Mutating an antibody Fv against an SCO5918 family protein

The target is an SCO5918 family protein: MRCVIAGVAFDLTKDGVVAAMKGVKAEPATGVYVIVGRGHYPVKQVGEVVTGQDRRDFTATEVARAMTRLGFTVRDAAAEAAARELTPLEAASAMLGTPMSA

The starting antibody Fv, numbered sequentially along each chain, with H: marking heavy-chain and L: light-chain residues: VH: QVQLVQSGAEVKKPGASVKVSCKASGYTFTGGLMHWVRQAPGQGLEWMGYIIPNHGITSYHQNFKDRVTMTRDTSISTAYMELSRLRSDDTAVYYCARLMRRYGGGNGLDIWGQGTTVTVSS VL: DIVMSQSPSSLSASVGDRVTITCKSSQSLYYEYRDKNLLAWYQQKPGKSPKLLIYWADSRESGVPDRFSGSGSGTDFTLTISSLQPEDFATYYCQQSYDYLTFGQGTKLEIK

Backbone model:
């Protein structure tokens, strides 16, 4: 699949990305990340490893779009954390106007 | 000083193969991309493909896809281009050229090797 | 492949002249995610490797004199040399990086 990242056209495949990420230790995923095999890699890390470009020279959106088109699962750790902030029990407590904490 | 130094001129017969080397110095070889571009006598520039030295993934122009192999050896900071089944119209100067973006830097082919003349004649 | 057509193929000019070289692509080179046009200009003197002048259509590479400027967007691009110097007589190439890489056929700039 052809894609543009950091102003450069790349010919990427899912298997190629898997191979490129083999043996790469995942950085902490605090934002948008890609699931490659069993690893959860920040999308900027994947972009840097796969393209050889400095991560400041491309956007997370460029890489996320490319990874999604290749068939990888892309998630947002910050959005997932925000969605869990109010559990059903905590949300029910907020509706009743009283804390459920001890 | 950033530079790319290529192997010397080659004279080959039709049907043979040639392997050109490109040794990088003055920068982190595993960063960026290495492109290969050729120029036939009196002609323009023709892109052949690239290799990403970090992991060795390549992309080749369709005109060369079945005859070109690009490799690298990261232990000696060297990229290679091998062209097989040579014919007379493969006579050209072959260049390696770096694409390496730095934060706030350009994204063109900013450093070129000196070129390697390959002559294919019977 | 994106076809890159340069005009003129050759040009004769004198030291001090203003020169304009154009480059037209068969497809838009505009890349929305960076708001940039993926076009570069190179200078090549006889027997020498190409030298990068302009990237992103209008950004001058470090060490390139101010008399070189790039402009244009989409499919139409221009390299301008505002006042020719003796060292500027060379062949100039445009290059797109939107879909692989393709070079224009070149414009030879000769002394009049």
């Amino acid at each position: 699949m052809r894609c543009v990242i950091a102003g450069v056209a790349f010919d990427l495949t899912k298997d190629g990305v898997v191979a490129a990420m083999k043996g790469v230790k995942a950085e902490p995923a605090t934002g948008v990340y890609v699931i490659v095999g069993r690893g959860h890699y920040p999308v900027k890390q994947v972009g840097e490893v796969v393209t050889g470009q400095d991560r400041r020279d491309f956007t997370a959106t460029e890489v996320a779009r490319a990874m999604t088109r290749l068939g990888f699962t892309v998630r947002d750790a910050a959005a997932e954390a925000a969605a869990r902030e109010l559990t059903p029990l905590e949300a029910a407590s907020a509706m009743l106007g009283t804390p459920m904490s001890a | 000083q950033v530079q790319l130094v290529q192997s010397g001129a080659e004279v080959k017969k039709p049907g043979a193969s040639v392997k050109v080397s490109c040794k990088a110095s003055g920068y982190t070889f595993t960063g960026g991309l290495m492109h290969w571009v050729r120029q036939a006598p009196g002609q323009g520039l023709e892109w052949m493909g690239y290799i990403i030295p970090n992991h060795g993934i390549t992309s080749y122009h369709q005109n060369f896809k079945d005859r070109v192999t690009m490799t690298r050896d990261t232990s000696i900071s060297t990229a290679y281009m091998e062209l097989s089944r040579l014919r007379s119209d493969d006579t050209a100067v072959y260049y390696c050229a770096r694409l390496m973006r730095r934060y706030g830097g350009g994204n063109g082919l900013d450093i070129w090797g000196q070129g390697t003349t390959v002559t294919v004649s019977s | 492949d994106i076809v890159m057509s340069q005009s003129p193929s050759s040009l004769s000019a004198s030291v001090g002249d203003r020169v304009t070289i154009t480059c037209k692509s068969s497809q838009s080179l505009y890349y929305e995610y960076r708001d940039k046009n993926l076009l570069a200009w190179y200078q090549q003197k006889p027997g020498k490797s190409p030298k990068l002048l302009i990237y992103w259509a209008d950004s001058r590479e470090s060490g390139v004199p101010d008399r070189f400027s790039g402009s244009g967007s989409g499919t139409d691009f221009t390299l301008t040399i505002s006042s020719l110097q003796p060292e500027d007589f060379a062949t100039y190439y445009c290059q797109q990086s939107y879909d692989y890489l393709t070079f224009g056929q070149g414009t030879k700039l000769e002394i009049k």

All structures and binding changes here are computed predictions, not measurements.

Would H:M100P be expected to make this antibody worse or better at binding the target? Better, and it becomes the running best. In CDR-H3, methionine and proline alike only graze target Gln53. Next door, however, H:Arg101 gains a salt bridge with target Glu48 and settles against that residue and Gly52. Meanwhile L:Tyr31 loses a hydrogen bond to the backbone of target Val4, and L:Tyr33 stops resting on target Arg65. Proline restricts the backbone, so it may help by shaping the loop to present the arginine.

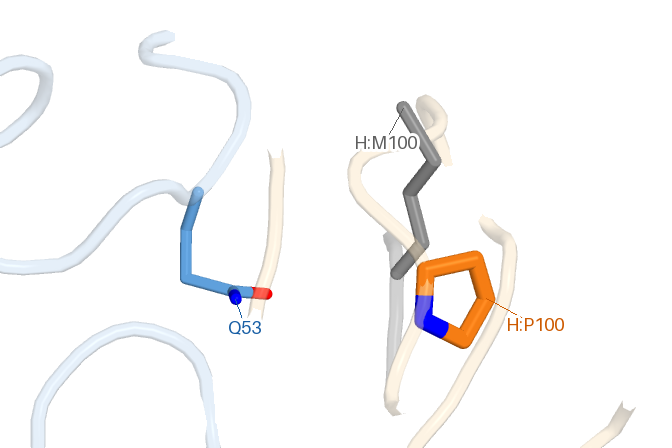
H:M100P beside target Gln53, with the old side chain in gray, the new one in orange and the target's residues in blue. Only one of the repeated predictions is pictured each time, with dashes for its possible hydrogen bonds; a bond that most other predictions lack is treated as absent in the text.

Does the H:Y103R variant weaken or strengthen the predicted association with the target? It weakens it. The CDR-H3 tyrosine lies against target Arg56. Arginine keeps that contact but brings two positive charges together. H:Arg101 also gives up its packing and salt bridge with target Glu48 and meets Asp54 instead. Repulsion and the lost bridge could both contribute.

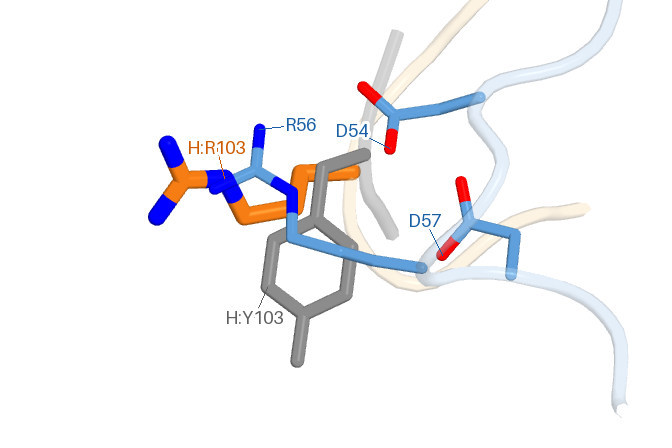
H:Y103R with target Asp54, Arg56 and Asp57.

Is H:I52G likely to harm binding? Yes, it is predicted to be very harmful. This CDR-H2 isoleucine sits against target Phe10 and Thr51, whereas glycine, with no side chain, holds no lasting contact. H:Ile57 also parts from target Gly16. The mutation probably strips nonpolar cover from the Phe10 ring and may loosen the loop.

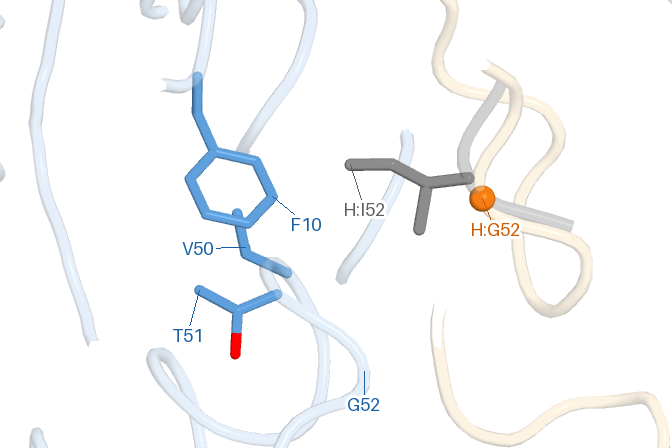
H:I52G with target Phe10, Val50, Thr51 and Gly52.

Would L:Y100H make modelled binding worse or better? Better, so it joins H:M100P in the running best. The CDR-L3 tyrosine touches target Arg2 and Asp11, while histidine keeps only the Arg2 contact. A smaller polar ring may fit more easily beside these charged strand residues, but the contacts alone do not explain the gain.

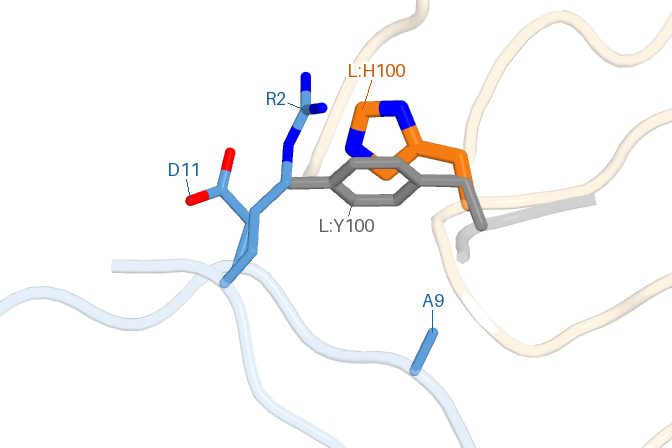
L:Y100H with target Arg2, Ala9 and Asp11.

With L:His100 in place, does H:Y103R weaken or strengthen the computed association? It does neither to any clear degree, and is not kept. The arginine again lies against the like-charged target Arg56, but now also forms a salt bridge with Asp57, and H:Leu33 picks up target Val8. These gains may offset the repulsion, a reminder that one mutation can fare differently in different backgrounds.

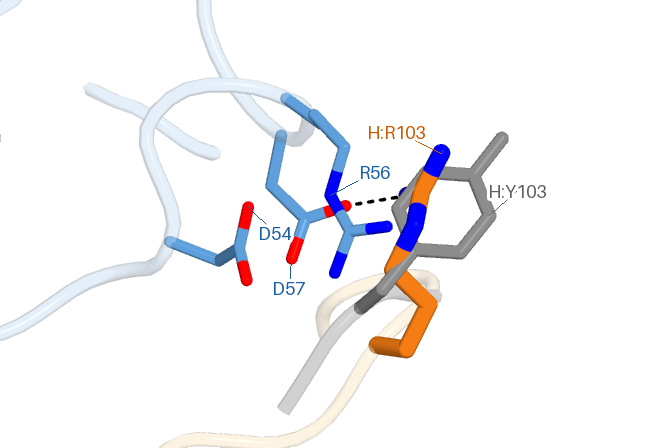
H:Y103R near target Asp54, Arg56 and Asp57.

Is H:Y103R/L:R34Q likely to harm binding? Yes, it is likely harmful. H:Arg103 makes the same contacts with target Arg56 and Asp57 as it does alone. In CDR-L1, glutamine preserves the hydrogen bond from L:Arg34 to the backbone of target Asp57 but, being uncharged, loses the salt bridge. Since H:Y103R alone is about neutral in this background, that lost charge pair is the likeliest cause.

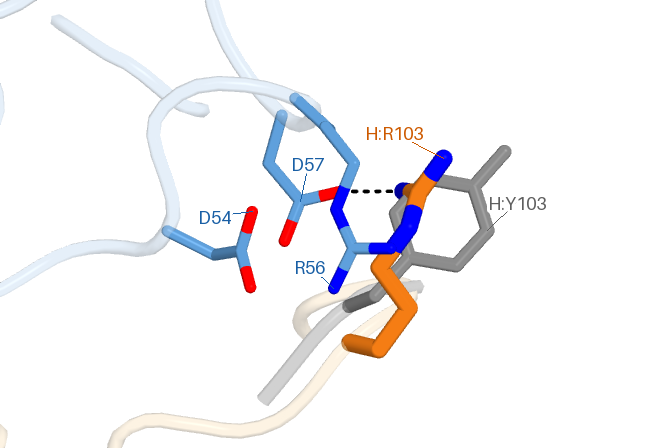
The H:Y103R mutation of this pair, with target Asp54, Arg56 and Asp57.

Would H:L99S be expected to make the antibody a worse or a better binder? Worse. The CDR-H3 leucine leans on target Val8, and the short, polar serine finds no stable partner. L:Tyr31 also shifts a hydrogen bond from the backbone of target Ala6 to that of Val4. Losing the nonpolar contact with Val8 plausibly accounts for the decline.

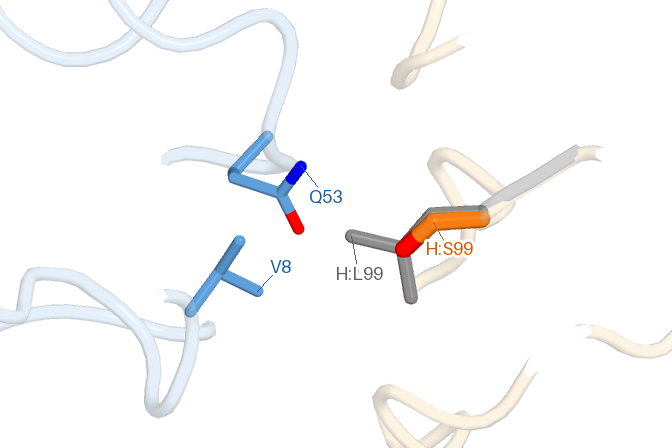
H:L99S with target Val8 and Gln53.

Does H:I57T weaken or strengthen the predicted association? It leaves it about the same, and the running best stands. Both isoleucine and threonine at this CDR-H2 position rest on Gly16 in a target helix. Threonine has a similar branched shape, which seems sufficient here despite its added polarity.

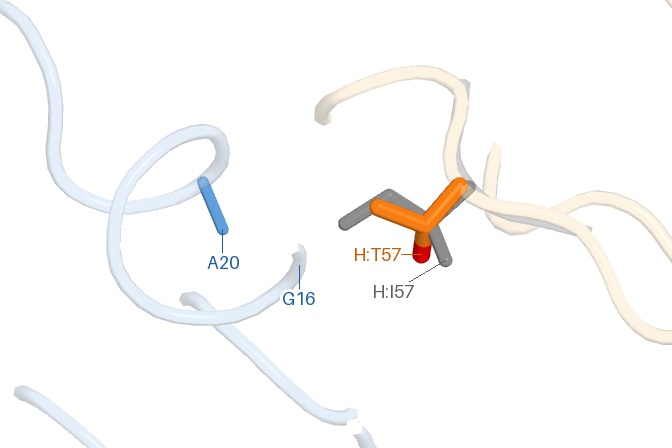
H:I57T with target Gly16 and Ala20.

Is L:Y31H likely to be harmful to binding? Yes, binding is predicted to suffer. This CDR-L1 tyrosine lies across target Val4, Ala6 and Gly7 and hydrogen bonds to Glu62 and the Ala6 backbone. Histidine retains only the Val4 contact, probably because it cannot reach as far. Elsewhere H:Ser59 meets target Asp11, L:His100 hydrogen bonds to it, and L:Tyr33 meets target Thr61, but these gains apparently do not compensate.

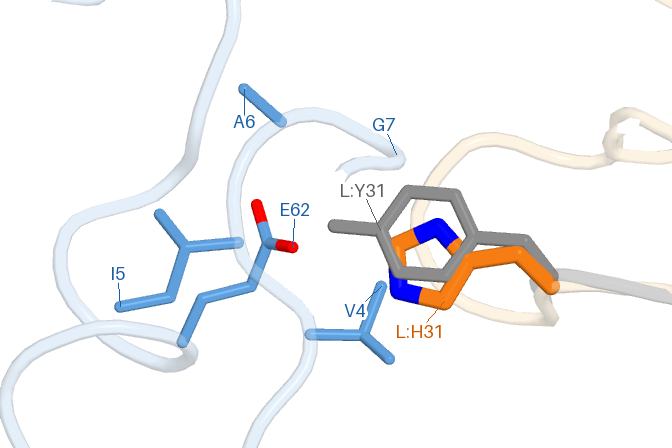
L:Y31H with target Val4, Ile5, Ala6, Gly7 and Glu62.

Would H:L33F make computed binding worse or better? Far worse. The CDR-H1 leucine fits against target Phe10. With phenylalanine, the prediction yields no reliable bound arrangement, so the new contacts cannot be described. One possibility is that the larger, rigid ring does not fit the space leucine occupies.

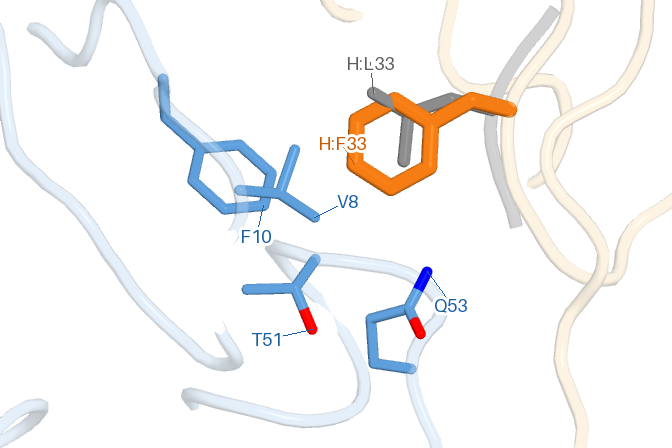
H:L33F with target Val8, Phe10, Thr51 and Gln53.

Does the H:G32T/L:R34K variant weaken or strengthen the modelled association? It weakens it. H:Gly32 in CDR-H1 forms a main-chain hydrogen bond with the backbone of target Gly52, which disappears with threonine, perhaps because it needs a conformation that suits glycine. L:Lys34 lies against target Asp57 and keeps the salt bridge, but lacks arginine's hydrogen bond to that residue's backbone. L:Asp99 gains packing with target Arg2. Either lost hydrogen bond could matter, and this variant cannot separate them.

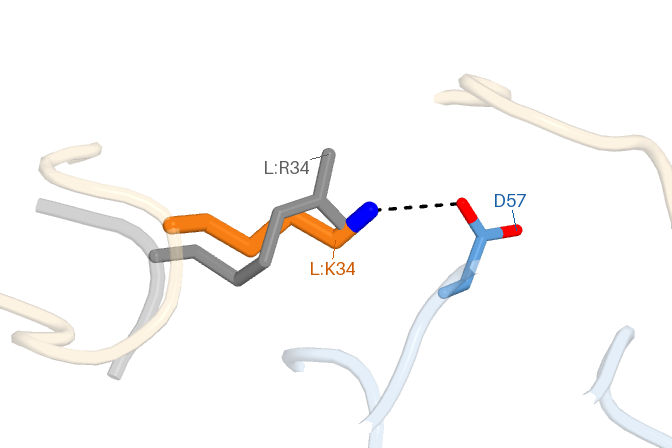
The L:R34K mutation of this pair, with target Asp57.

Is H:N107W likely to harm binding? No, it is likely neutral, and it is not carried forward. The CDR-H3 asparagine only brushes target Gly7, and tryptophan only brushes Ala6. The position seems to lie at the margin of the interface, where extra bulk finds little to engage.

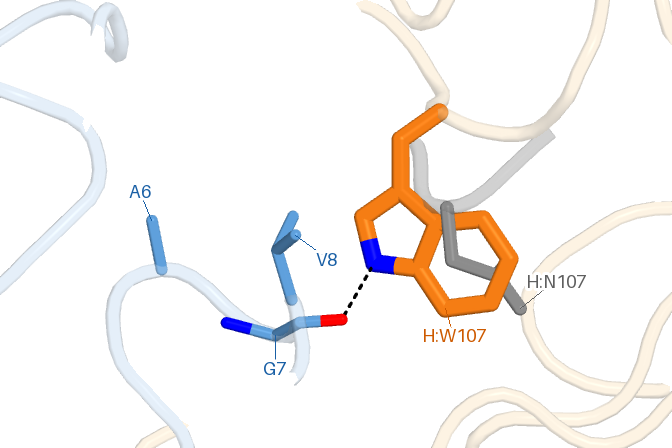
H:N107W with target Ala6, Gly7 and Val8.

Would H:L99T/L:Y98S be expected to worsen or improve binding? Improve it, and both mutations enter the running best. Threonine maintains leucine's contact with target Val8, possibly through the methyl group that serine lacks, and H:Leu33 now reaches Val8 as well. In CDR-L3, L:Tyr98 and its serine replacement both just skim target Val4 and Ala9. Smaller side chains may let the surfaces settle together, but neither mutation is tested alone, so the credit belongs to the pair.

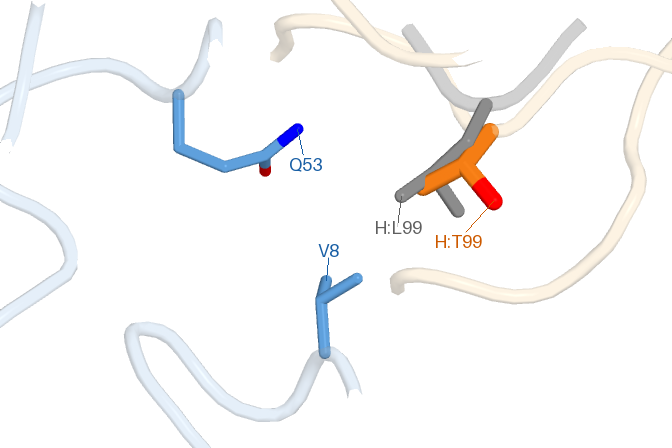
The H:L99T mutation of this pair, with target Val8 and Gln53.

Does H:P100L weaken or strengthen the predicted association? It weakens it. In the running best, the backbone of H:Pro100 hydrogen bonds to target Gln53. Leucine loses this bond and makes only glancing contact with Gly52 and Gln53. Proline now outperforms both methionine and leucine, suggesting that loop shape counts for more here than a long nonpolar side chain.

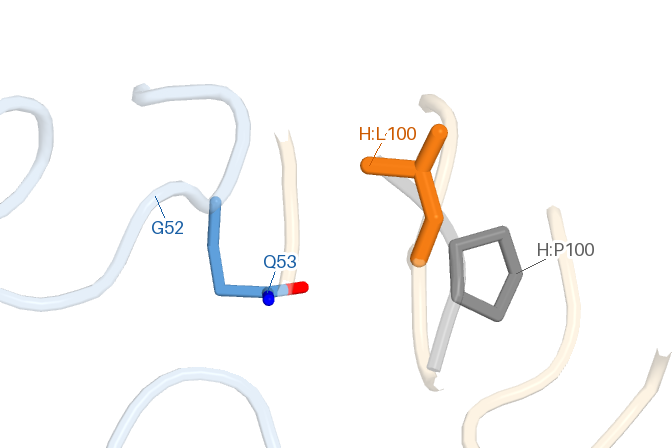
H:P100L with target Gly52 and Gln53.

Is H:R101Y likely to be harmful to binding? Yes, a loss is expected. The CDR-H3 arginine runs along target Glu48, Gly52 and Gln53 and forms a salt bridge with Glu48. Tyrosine still touches Gly52 and Gln53 and adds Asp54, but loses Glu48 altogether. A neutral ring appears to be a poor substitute for a positive charge among these acidic residues.

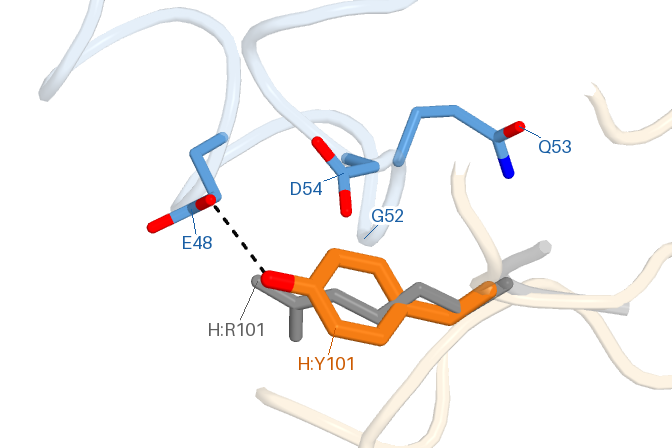
H:R101Y with target Glu48, Gly52, Gln53 and Asp54.

Would L:Y31V make modelled binding worse or better? Much worse. In the running best, the tyrosine covers target Val4, Ala6, Gly7 and Glu62, hydrogen bonding to Glu62 and the backbones of Ala6 and Gly7. Valine scarcely reaches Val4. L:Tyr33 also loses its hydrogen bond to target Arg65, while L:Arg34 moves its salt bridge from target Asp57 to Glu62 and meets Ala6. H:Ile52 gains contact with target Thr51. Together with the histidine result, this suggests that the site needs tyrosine's combination of a broad ring and a distant hydroxyl.

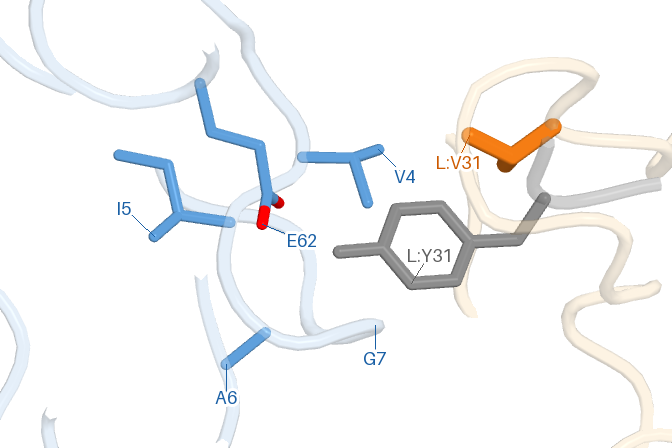
L:Y31V with target Val4, Ile5, Ala6, Gly7 and Glu62.

The best design overall carries H:M100P/L:Y100H/H:L99T/L:Y98S and is predicted to bind far better than the starting antibody, with a confidently modelled interface.

Its sequence is: VH: QVQLVQSGAEVKKPGASVKVSCKASGYTFTGGLMHWVRQAPGQGLEWMGYIIPNHGITSYHQNFKDRVTMTRDTSISTAYMELSRLRSDDTAVYYCARTPRRYGGGNGLDIWGQGTTVTVSS VL: DIVMSQSPSSLSASVGDRVTITCKSSQSLYYEYRDKNLLAWYQQKPGKSPKLLIYWADSRESGVPDRFSGSGSGTDFTLTISSLQPEDFATYYCQQSSDHLTFGQGTKLEIK

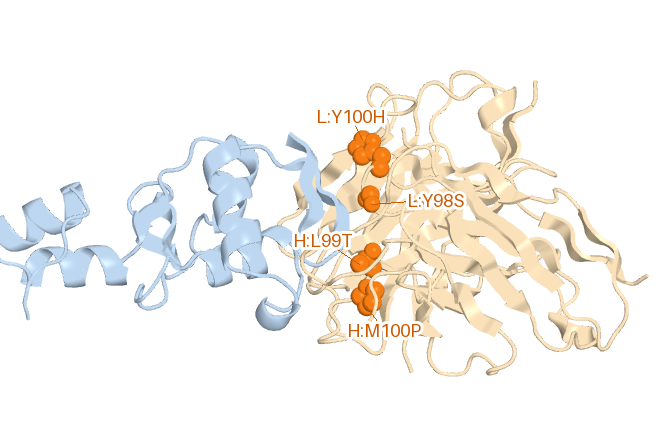
The whole final complex, with the target in pale blue, the antibody in pale orange and the side chains that differ from the start as orange spheres.

What does this target want from a binder? The predictions favor closely fitted side chains over target Val8 and Phe10. H:Leu33 touches both, H:Ile52 and H:Tyr50 meet Phe10, and H:Thr99 keeps the Val8 contact that leucine also provides. They favor tyrosine at L:31 to span target Val4, Ala6, Gly7 and Glu62, and arginines at H:101 and L:34 to pair with target Glu48 and Asp57, respectively. Proline is preferred at H:100, where its backbone bonds to the same target loop as that of H:Gly32. Histidine is preferred to tyrosine at L:100 beside target Arg2, while L:Ser98 and H:Thr99 are supported only as a pair.

The predictions are indifferent to threonine at H:57 and tryptophan at H:107, and find no benefit in arginine at H:103 beside target Arg56. They disfavor serine at H:99, histidine at L:31, the H:G32T/L:R34K pair and the loss of positive charge at H:101 or, by inference, L:34. Above all, they argue against removing the side chain at H:52, enlarging H:Leu33 to phenylalanine or shortening L:Tyr31 to valine.